# Mutating a minibinder against a bacterial thioesterase domain-containing protein

The target was a bacterial thioesterase domain-containing protein, possibly a single domain of it. Its binding site combined an exposed β-strand with a neighbouring helical surface and loops.

Target sequence: MKYHETPLQVRFFEVDSYGVVWHGHYIGWFEVGRNDLTERFHLGPLQLKEKSLLAPVVELTCEYKLPAAFGDFLLIRTTMERTEVAKLIFHYRVLSQGNGKVLATGSTTHVLTDLKGNLLYRVPPEVFEKIEEMRKYLEV

Starting minibinder, 88 residues: MEKILRANGMSIKLITEEGEDGVTLRIKFTYLNDGGKVRTKRVTFKFFYLAHAERTIAKAEDIVSKWDSYSEERKAFIKRMFINLLAS

The two are predicted to dock like this:
Amino acid sequence: MKYHETPLQVRFFEVDSYGVVWHGHYIGWFEVGRNDLTERFHLGPLQLKEKSLLAPVVELTCEYKLPAAFGDFLLIRTTMERTEVAKLIFHYRVLSQGNGKVLATGSTTHVLTDLKGNLLYRVPPEVFEKIEEMRKYLEV
Amino acid sequence: MEKILRANGMSIKLITEEGEDGVTLRIKFTYLNDGGKVRTKRVTFKFFYLAHAERTIAKAEDIVSKWDSYSEERKAFIKRMFINLLAS
């Protein structure tokens, strides 16, 4: 199983006055990693919207393992799980680059919909092909 | 511990489980979409401390307590952004 790796640095806004990252920011970091991956395959949020599609999150899990601190360099590792064509499941690990420790893990489940939020009867062939390309890239 | 919060056309179920290595909070948000169909969103957090779960629970409680007073636009925003709002 292969993953897509996205580096980032903890910003000043992401820490509290005691220098500890508010744990909600890990969800934003999952999004950064997912967008970095999906945009490569023309499946990012704006790219889907141009095709009159949305991919809302319908399920999220997040396990907080270790705190991150201001100025930390992080690695976001994103992969996906093979599923039915109308559902995408991504998995995340957030690591400290300095010591390699896992700070958080999680997953998001997305469904493909039209702009009104209705589940698609069929995924357009163009989108299906891009999903298959992403799956091959991740070796899943 | 299980808690079910309800308002007109929506509910939030909260299950808190304290374990040896943390606190698991499971959240099920059930609501009606624009077409009147039932939809759900599910969130699971595993925190180090109960206090972190309690902050998230308080956000869910605030949403439910104000739900009937929200405009339709505000309700639609919360339906769309529920997971992000809980994480904020």

Initially, Arg42, Thr44 and Lys46 on binder strand 4 formed backbone hydrogen bonds with target Val58, Leu60, Cys62 and Tyr64, while both binder helices reached target Trp22. All complexes were modelled, so structures and binding outcomes alike were predictions rather than measurements. Each mutant was built from and compared with the incumbent, the best design so far.

## 1. p.Thr44Asp, p.Phe48Met, p.Arg55Phe

Computed for this mutant: much weaker binding. On strand 4, Asp44 kept the backbone pairing, but Met48 only grazed the target where phenylalanine had rested against Tyr64, Lys65 and Leu66. Phe55 on helix 1 still met target Trp22, although binder Ala87 and Ser88 lost their hydrogen bonds to it. Aspartate's low strand propensity may have contributed, but no mutation was isolated.

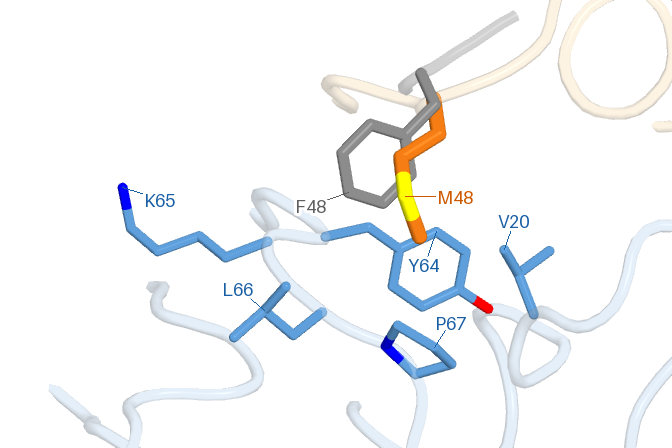
p.Phe48Met (old side chain gray, new orange) with target Val20, Tyr64, Lys65, Leu66 and Pro67 (blue). Here and below, any dashes link polar atoms that lie close in one sampled model; the discussion ignores those that don't recur across predictions.

## 2. p.Lys46Asp, p.Phe47Tyr, p.Arg55Asp

The model said these mutations greatly weakened the interface, and no reliable pose emerged. Binder Lys46 had formed a salt bridge with target Glu63, so aspartate plausibly turned attraction into repulsion. The other mutations may have disturbed packing against target His23, Tyr64 and Trp22.

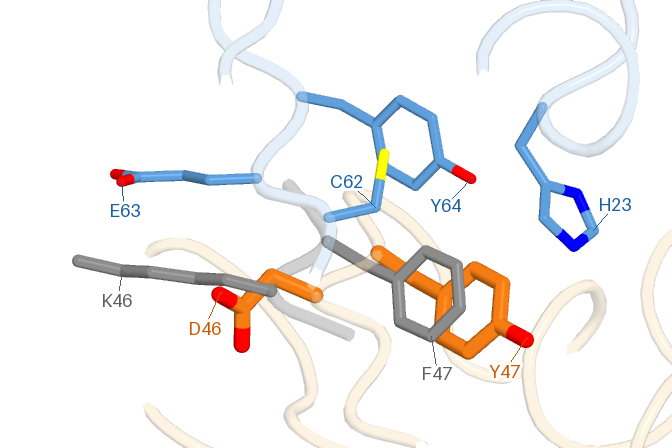
p.Lys46Asp and p.Phe47Tyr with target His23, Cys62, Glu63 and Tyr64.

## 3. p.Lys41Arg, p.Arg42Gly, p.Ile83Val

With these mutations, the binder was predicted to bind about as before. Gly42 lost contact with target Glu59 but preserved the strand pairing, which needs no side chain. Arg41 beside it and Val83 on helix 2 both settled against target Val58, perhaps compensating.

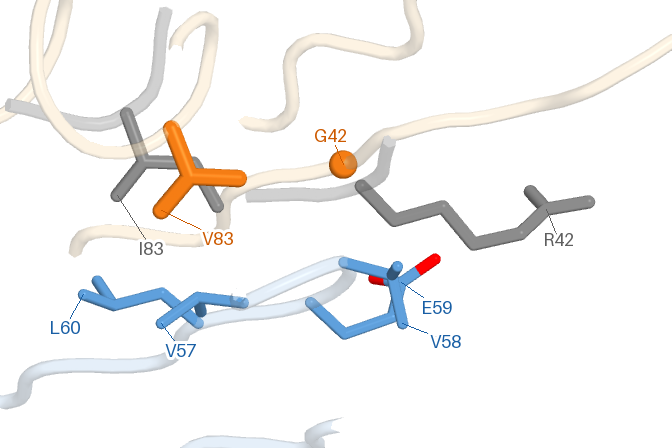
p.Ile83Val and p.Arg42Gly with target Val57, Val58, Glu59 and Leu60.

## 4. p.Val43Ile, p.Phe48Trp

Predicted affinity after this pair: essentially unchanged. Ile43 on strand 4 made fuller contact with target Leu60. The larger Trp48 additionally reached target Val20 and Pro67 and hydrogen-bonded to the backbone of Tyr64 and Lys65. The contacts did not explain why this richer interface brought no benefit.

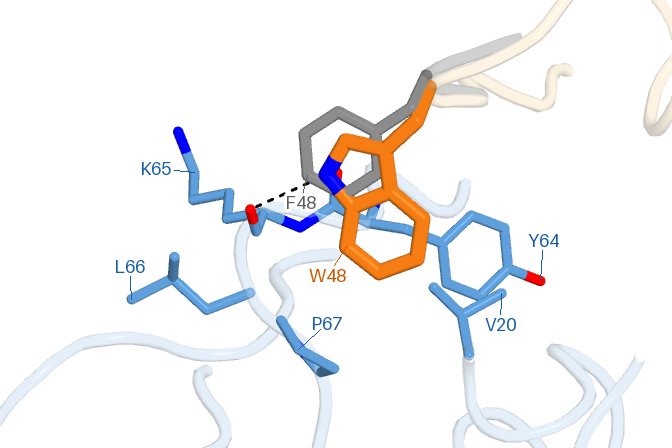
p.Phe48Trp with target Val20, Tyr64, Lys65, Leu66 and Pro67.

## 5. p.Phe47Met

The computed annotation read: probably a neutral change. Methionine lay against target His23 and Tyr64 as phenylalanine had, suggesting that this strand position did not need an aromatic ring. Nearby, binder Phe45 traded target Tyr64 for His23, to which binder Thr56 gained a hydrogen bond.

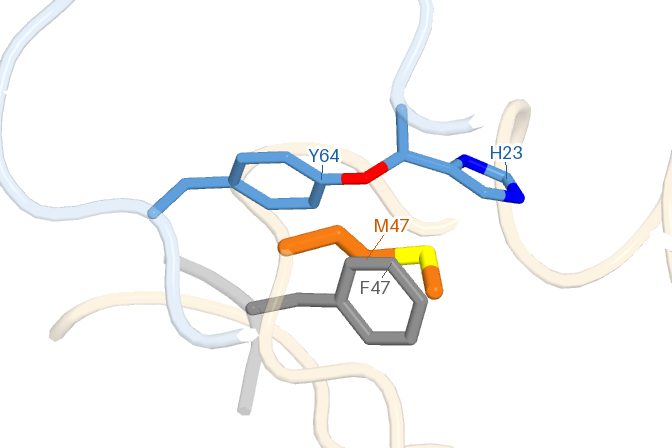
p.Phe47Met with target His23 and Tyr64.

## 6. p.Lys41Val

The predicted verdict was a gain, and this mutant became the incumbent. Lysine and valine both merely brushed target Val57 and Val58, so contacts did not explain the result. β-branched residues favour extended backbones, and valine may have steadied strand 4 just ahead of its paired segment.

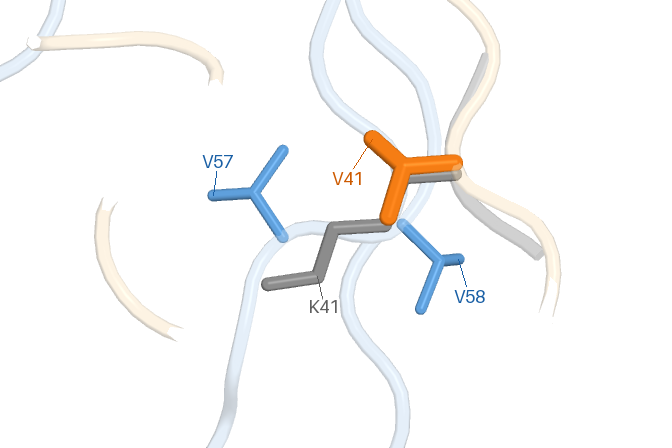
p.Lys41Val with target Val57 and Val58.

## 7. p.Val43Ala, p.Lys46Pro, p.Phe47Gln

Computed for these strand 4 mutations: far weaker binding, with no dependable placement. The backbone of binder Lys46 had paired with target Cys62 and Tyr64. Proline lacks an amide hydrogen and distorts strands, making it the likeliest cause, although alanine and glutamine also removed hydrophobic surface.

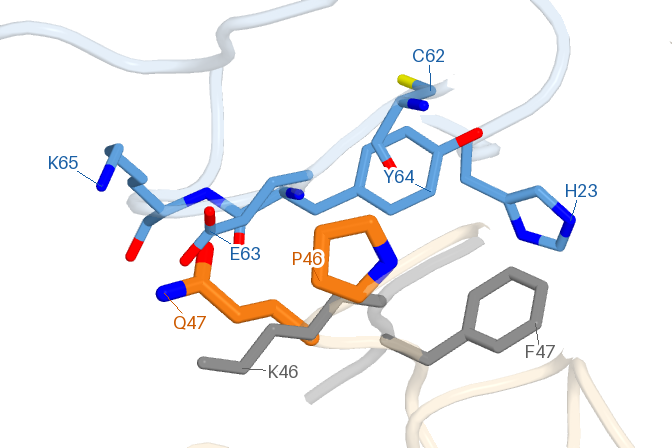
p.Lys46Pro and p.Phe47Gln, laid onto the earlier design's pose, with target His23, Cys62, Glu63, Tyr64 and Lys65.

## 8. p.Phe47Leu, p.Ile57Val

The model said this pair left the interface about as strong. Leu47 kept target His23 but gave up Tyr64, while position 57 on helix 1 had no lasting target contact either way. Binder Lys46 lost its salt bridge to target Glu63, suggesting that the bridge was dispensable.

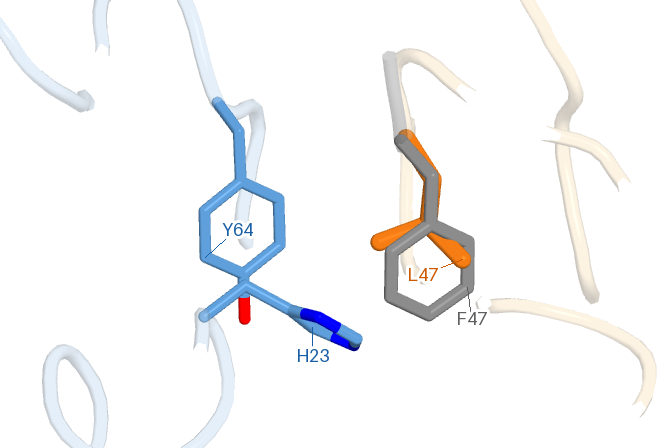
p.Phe47Leu with target His23 and Tyr64.

## 9. p.Phe47Ile, p.Ala87Val

Carrying these mutations, the binder was expected to bind much as before. Ile47 preserved contact with target His23 and Tyr64. On helix 2, Val87 kept the backbone hydrogen bond to target Trp22 and extended its packing from Gly24 to Ile27. Binder Ser88 lost its own bond to Trp22, possibly offsetting this.

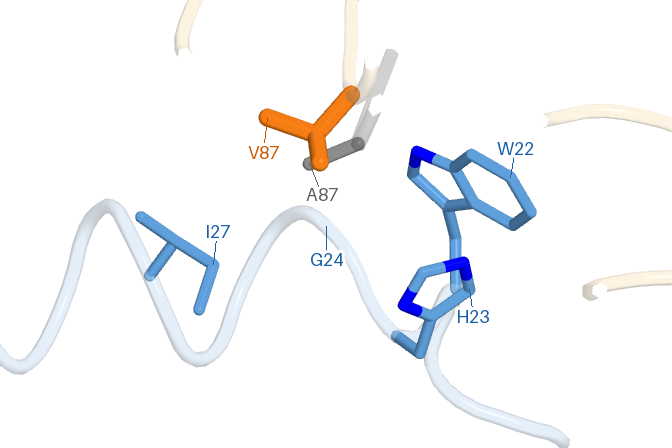
p.Ala87Val with target Trp22, His23, Gly24 and Ile27.

## 10. p.Phe45Leu, p.Phe47Leu, p.Arg80Leu

Predicted affinity after these mutations: improved, and all three joined Val41 in the incumbent. On helix 2, Arg80 had made no stable contact, whereas leucine nestled against target Leu54 and Pro56, a nonpolar patch suited to it. Binder Asn84 also gained a hydrogen bond to target Glu31.

On strand 4, Phe45 had touched target Ile27, Cys62 and Tyr64; Leu45 and Leu47 now met only His23. The new helix contacts offered a plausible explanation, but Leu80 was not tested alone.

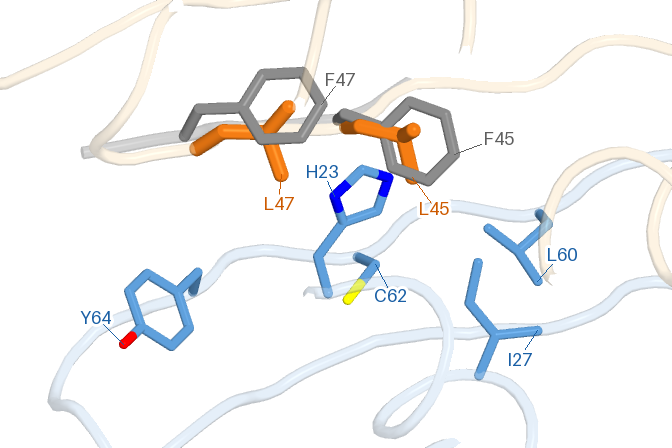
p.Phe45Leu and p.Phe47Leu with target His23, Ile27, Leu60, Cys62 and Tyr64.

## 11. p.Leu45Arg, p.Phe48Gly, p.Ser88Pro

The computed annotation read: probably a much worse binder. No convincing complex formed. Arginine put a long, charged side chain where Leu45 had met target His23 in largely nonpolar surroundings. Glycine removed the ring lying against target Tyr64 and Lys65 and may have loosened the strand. Terminal Ser88 had only skimmed target Trp22.

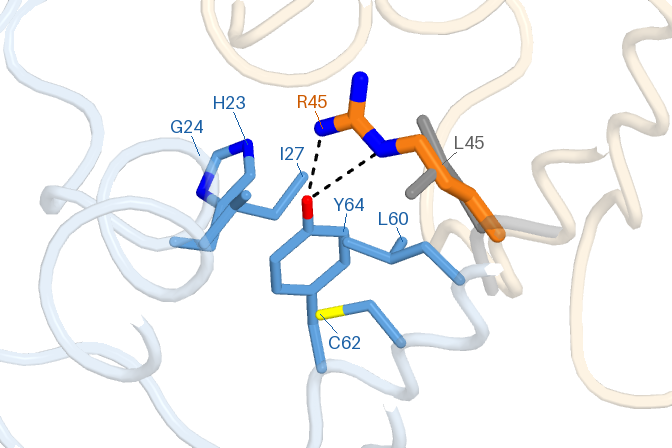
p.Leu45Arg with target His23, Gly24, Ile27, Leu60, Cys62 and Tyr64.

## 12. p.Leu45Glu, p.His52Asp

The predicted verdict was a large loss, with the pose unresolved. Carboxylates replaced Leu45, beside target His23, and helix 1's His52, beside target Trp22. Stripping water from these charges was probably costly, though their effects could not be separated.

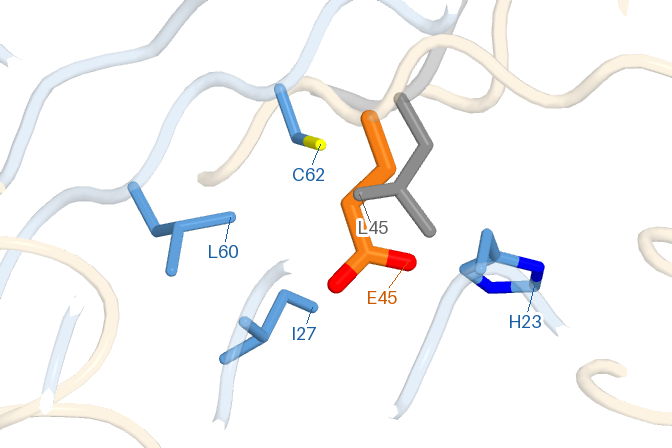
p.Leu45Glu, laid onto the earlier design's pose, with target His23, Ile27, Leu60 and Cys62.

## 13. p.Tyr49Phe

Computed for this mutation: essentially unaltered binding. Tyr49, in the loop after strand 4, had made glancing contact with target Val20 and Tyr64; phenylalanine held neither steadily. The hydroxyl appeared unimportant, and binder Phe48's added contacts with target Leu66 and Pro67 brought no evident advantage.

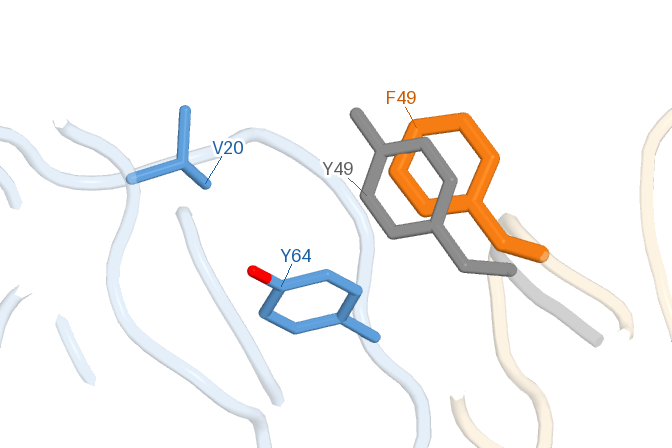
p.Tyr49Phe with target Val20 and Tyr64.

## 14. p.Tyr49Pro, p.Ala76Leu

The model said this pair strengthened the interface, and both entered the incumbent. On helix 2, Leu76 reached target Lys116, which alanine had not; lysine's hydrocarbon stem can suit a nonpolar partner. Pro49 had no persistent target contact but may have stiffened the loop. Beside it, binder Leu47 gained target Glu63, and Phe48 exchanged target Lys65 for His23. Either mutation could have been responsible.

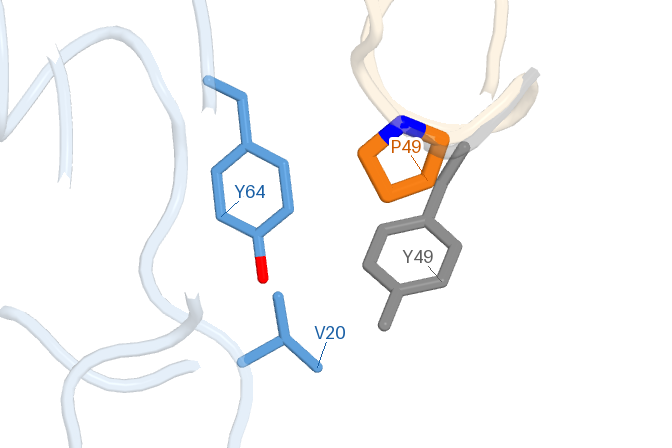
p.Tyr49Pro with target Val20 and Tyr64.

## 15. p.Phe48Ala

With this mutation, the binder was predicted to bind about as readily. Phenylalanine had touched target His23, Tyr26, Cys62, Glu63 and Tyr64, whereas alanine kept only Tyr64. Binder His52 gained a hydrogen bond to the backbone of target His23. Either that compensated, or the ring contributed less than its contacts implied.

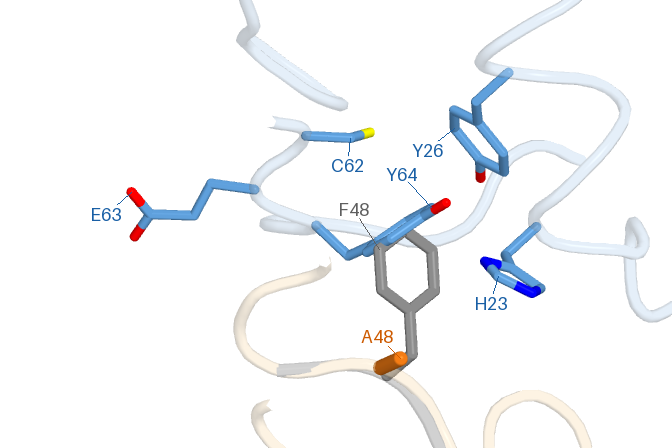
p.Phe48Ala with target His23, Tyr26, Cys62, Glu63 and Tyr64.

## 16. p.Val41Met

Predicted affinity after this mutation: reduced. Both side chains leaned on target Val58, so contacts did not account for the loss. Valine had now outperformed both lysine and methionine, consistent with a preference for β-branching over a long, flexible side chain.

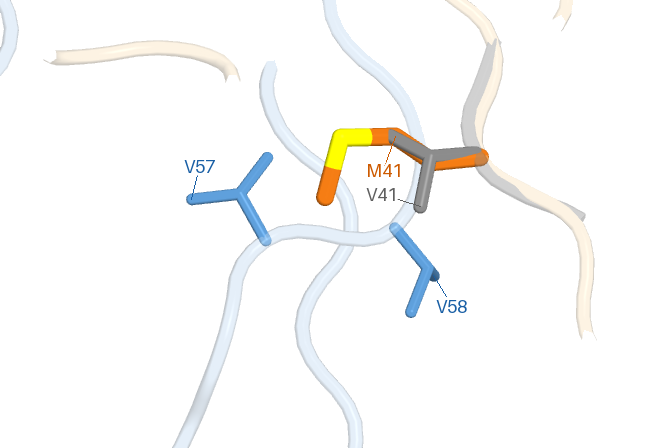
p.Val41Met with target Val57 and Val58.

## 17. p.Val43Ala, p.Asn84Pro

The computed annotation read: probably neutral, and the incumbent stood. Ala43 sat against target Leu60, which valine had only grazed, while Pro84 lost the hydrogen bond to target Glu31. That bond seemed inessential, but the contacts did not explain why helix 2 tolerated proline.

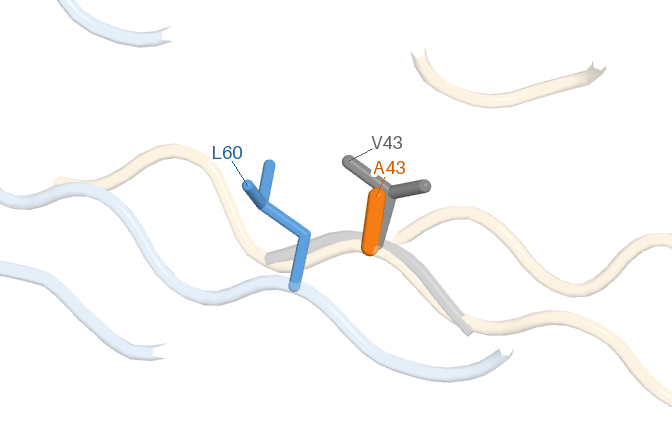
p.Val43Ala with target Leu60.

## The final design

Mutant 14 was the overall best, predicted to bind far better than the start. It carried p.Lys41Val, p.Phe45Leu, p.Phe47Leu, p.Tyr49Pro, p.Ala76Leu and p.Arg80Leu.

Final sequence: MEKILRANGMSIKLITEEGEDGVTLRIKFTYLNDGGKVRTVRVTLKLFPLAHAERTIAKAEDIVSKWDSYSEERKLFIKLMFINLLAS

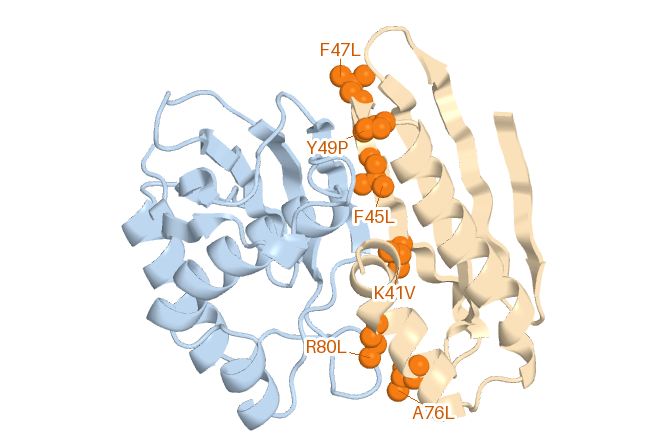
The final complex, with the target pale blue, the binder pale orange and side chains differing from the start as orange spheres.

## What the target wanted

The predictions favoured an intact strand pairing binder positions 42, 44 and 46 with target Val58 through Tyr64, supported by valine at 41 and hydrophobic residues at 45 and 47. Binder His52, Arg55 and Thr56 covered target Trp22 and His23. On helix 2, nonpolar Ile83 met target Val57 and Leu60, and Ala87 bonded to target Trp22. Leucines at 76 and 80, facing target Lys116 and Pro56, were favoured along with binder Pro49, though only within combined mutants.

Extra bulk at binder position 48 offered no predicted benefit. The predictions disfavoured methionine at 41, as well as combinations containing a charge at 45, proline at 46, or aspartate at 44, 46, 52 or 55.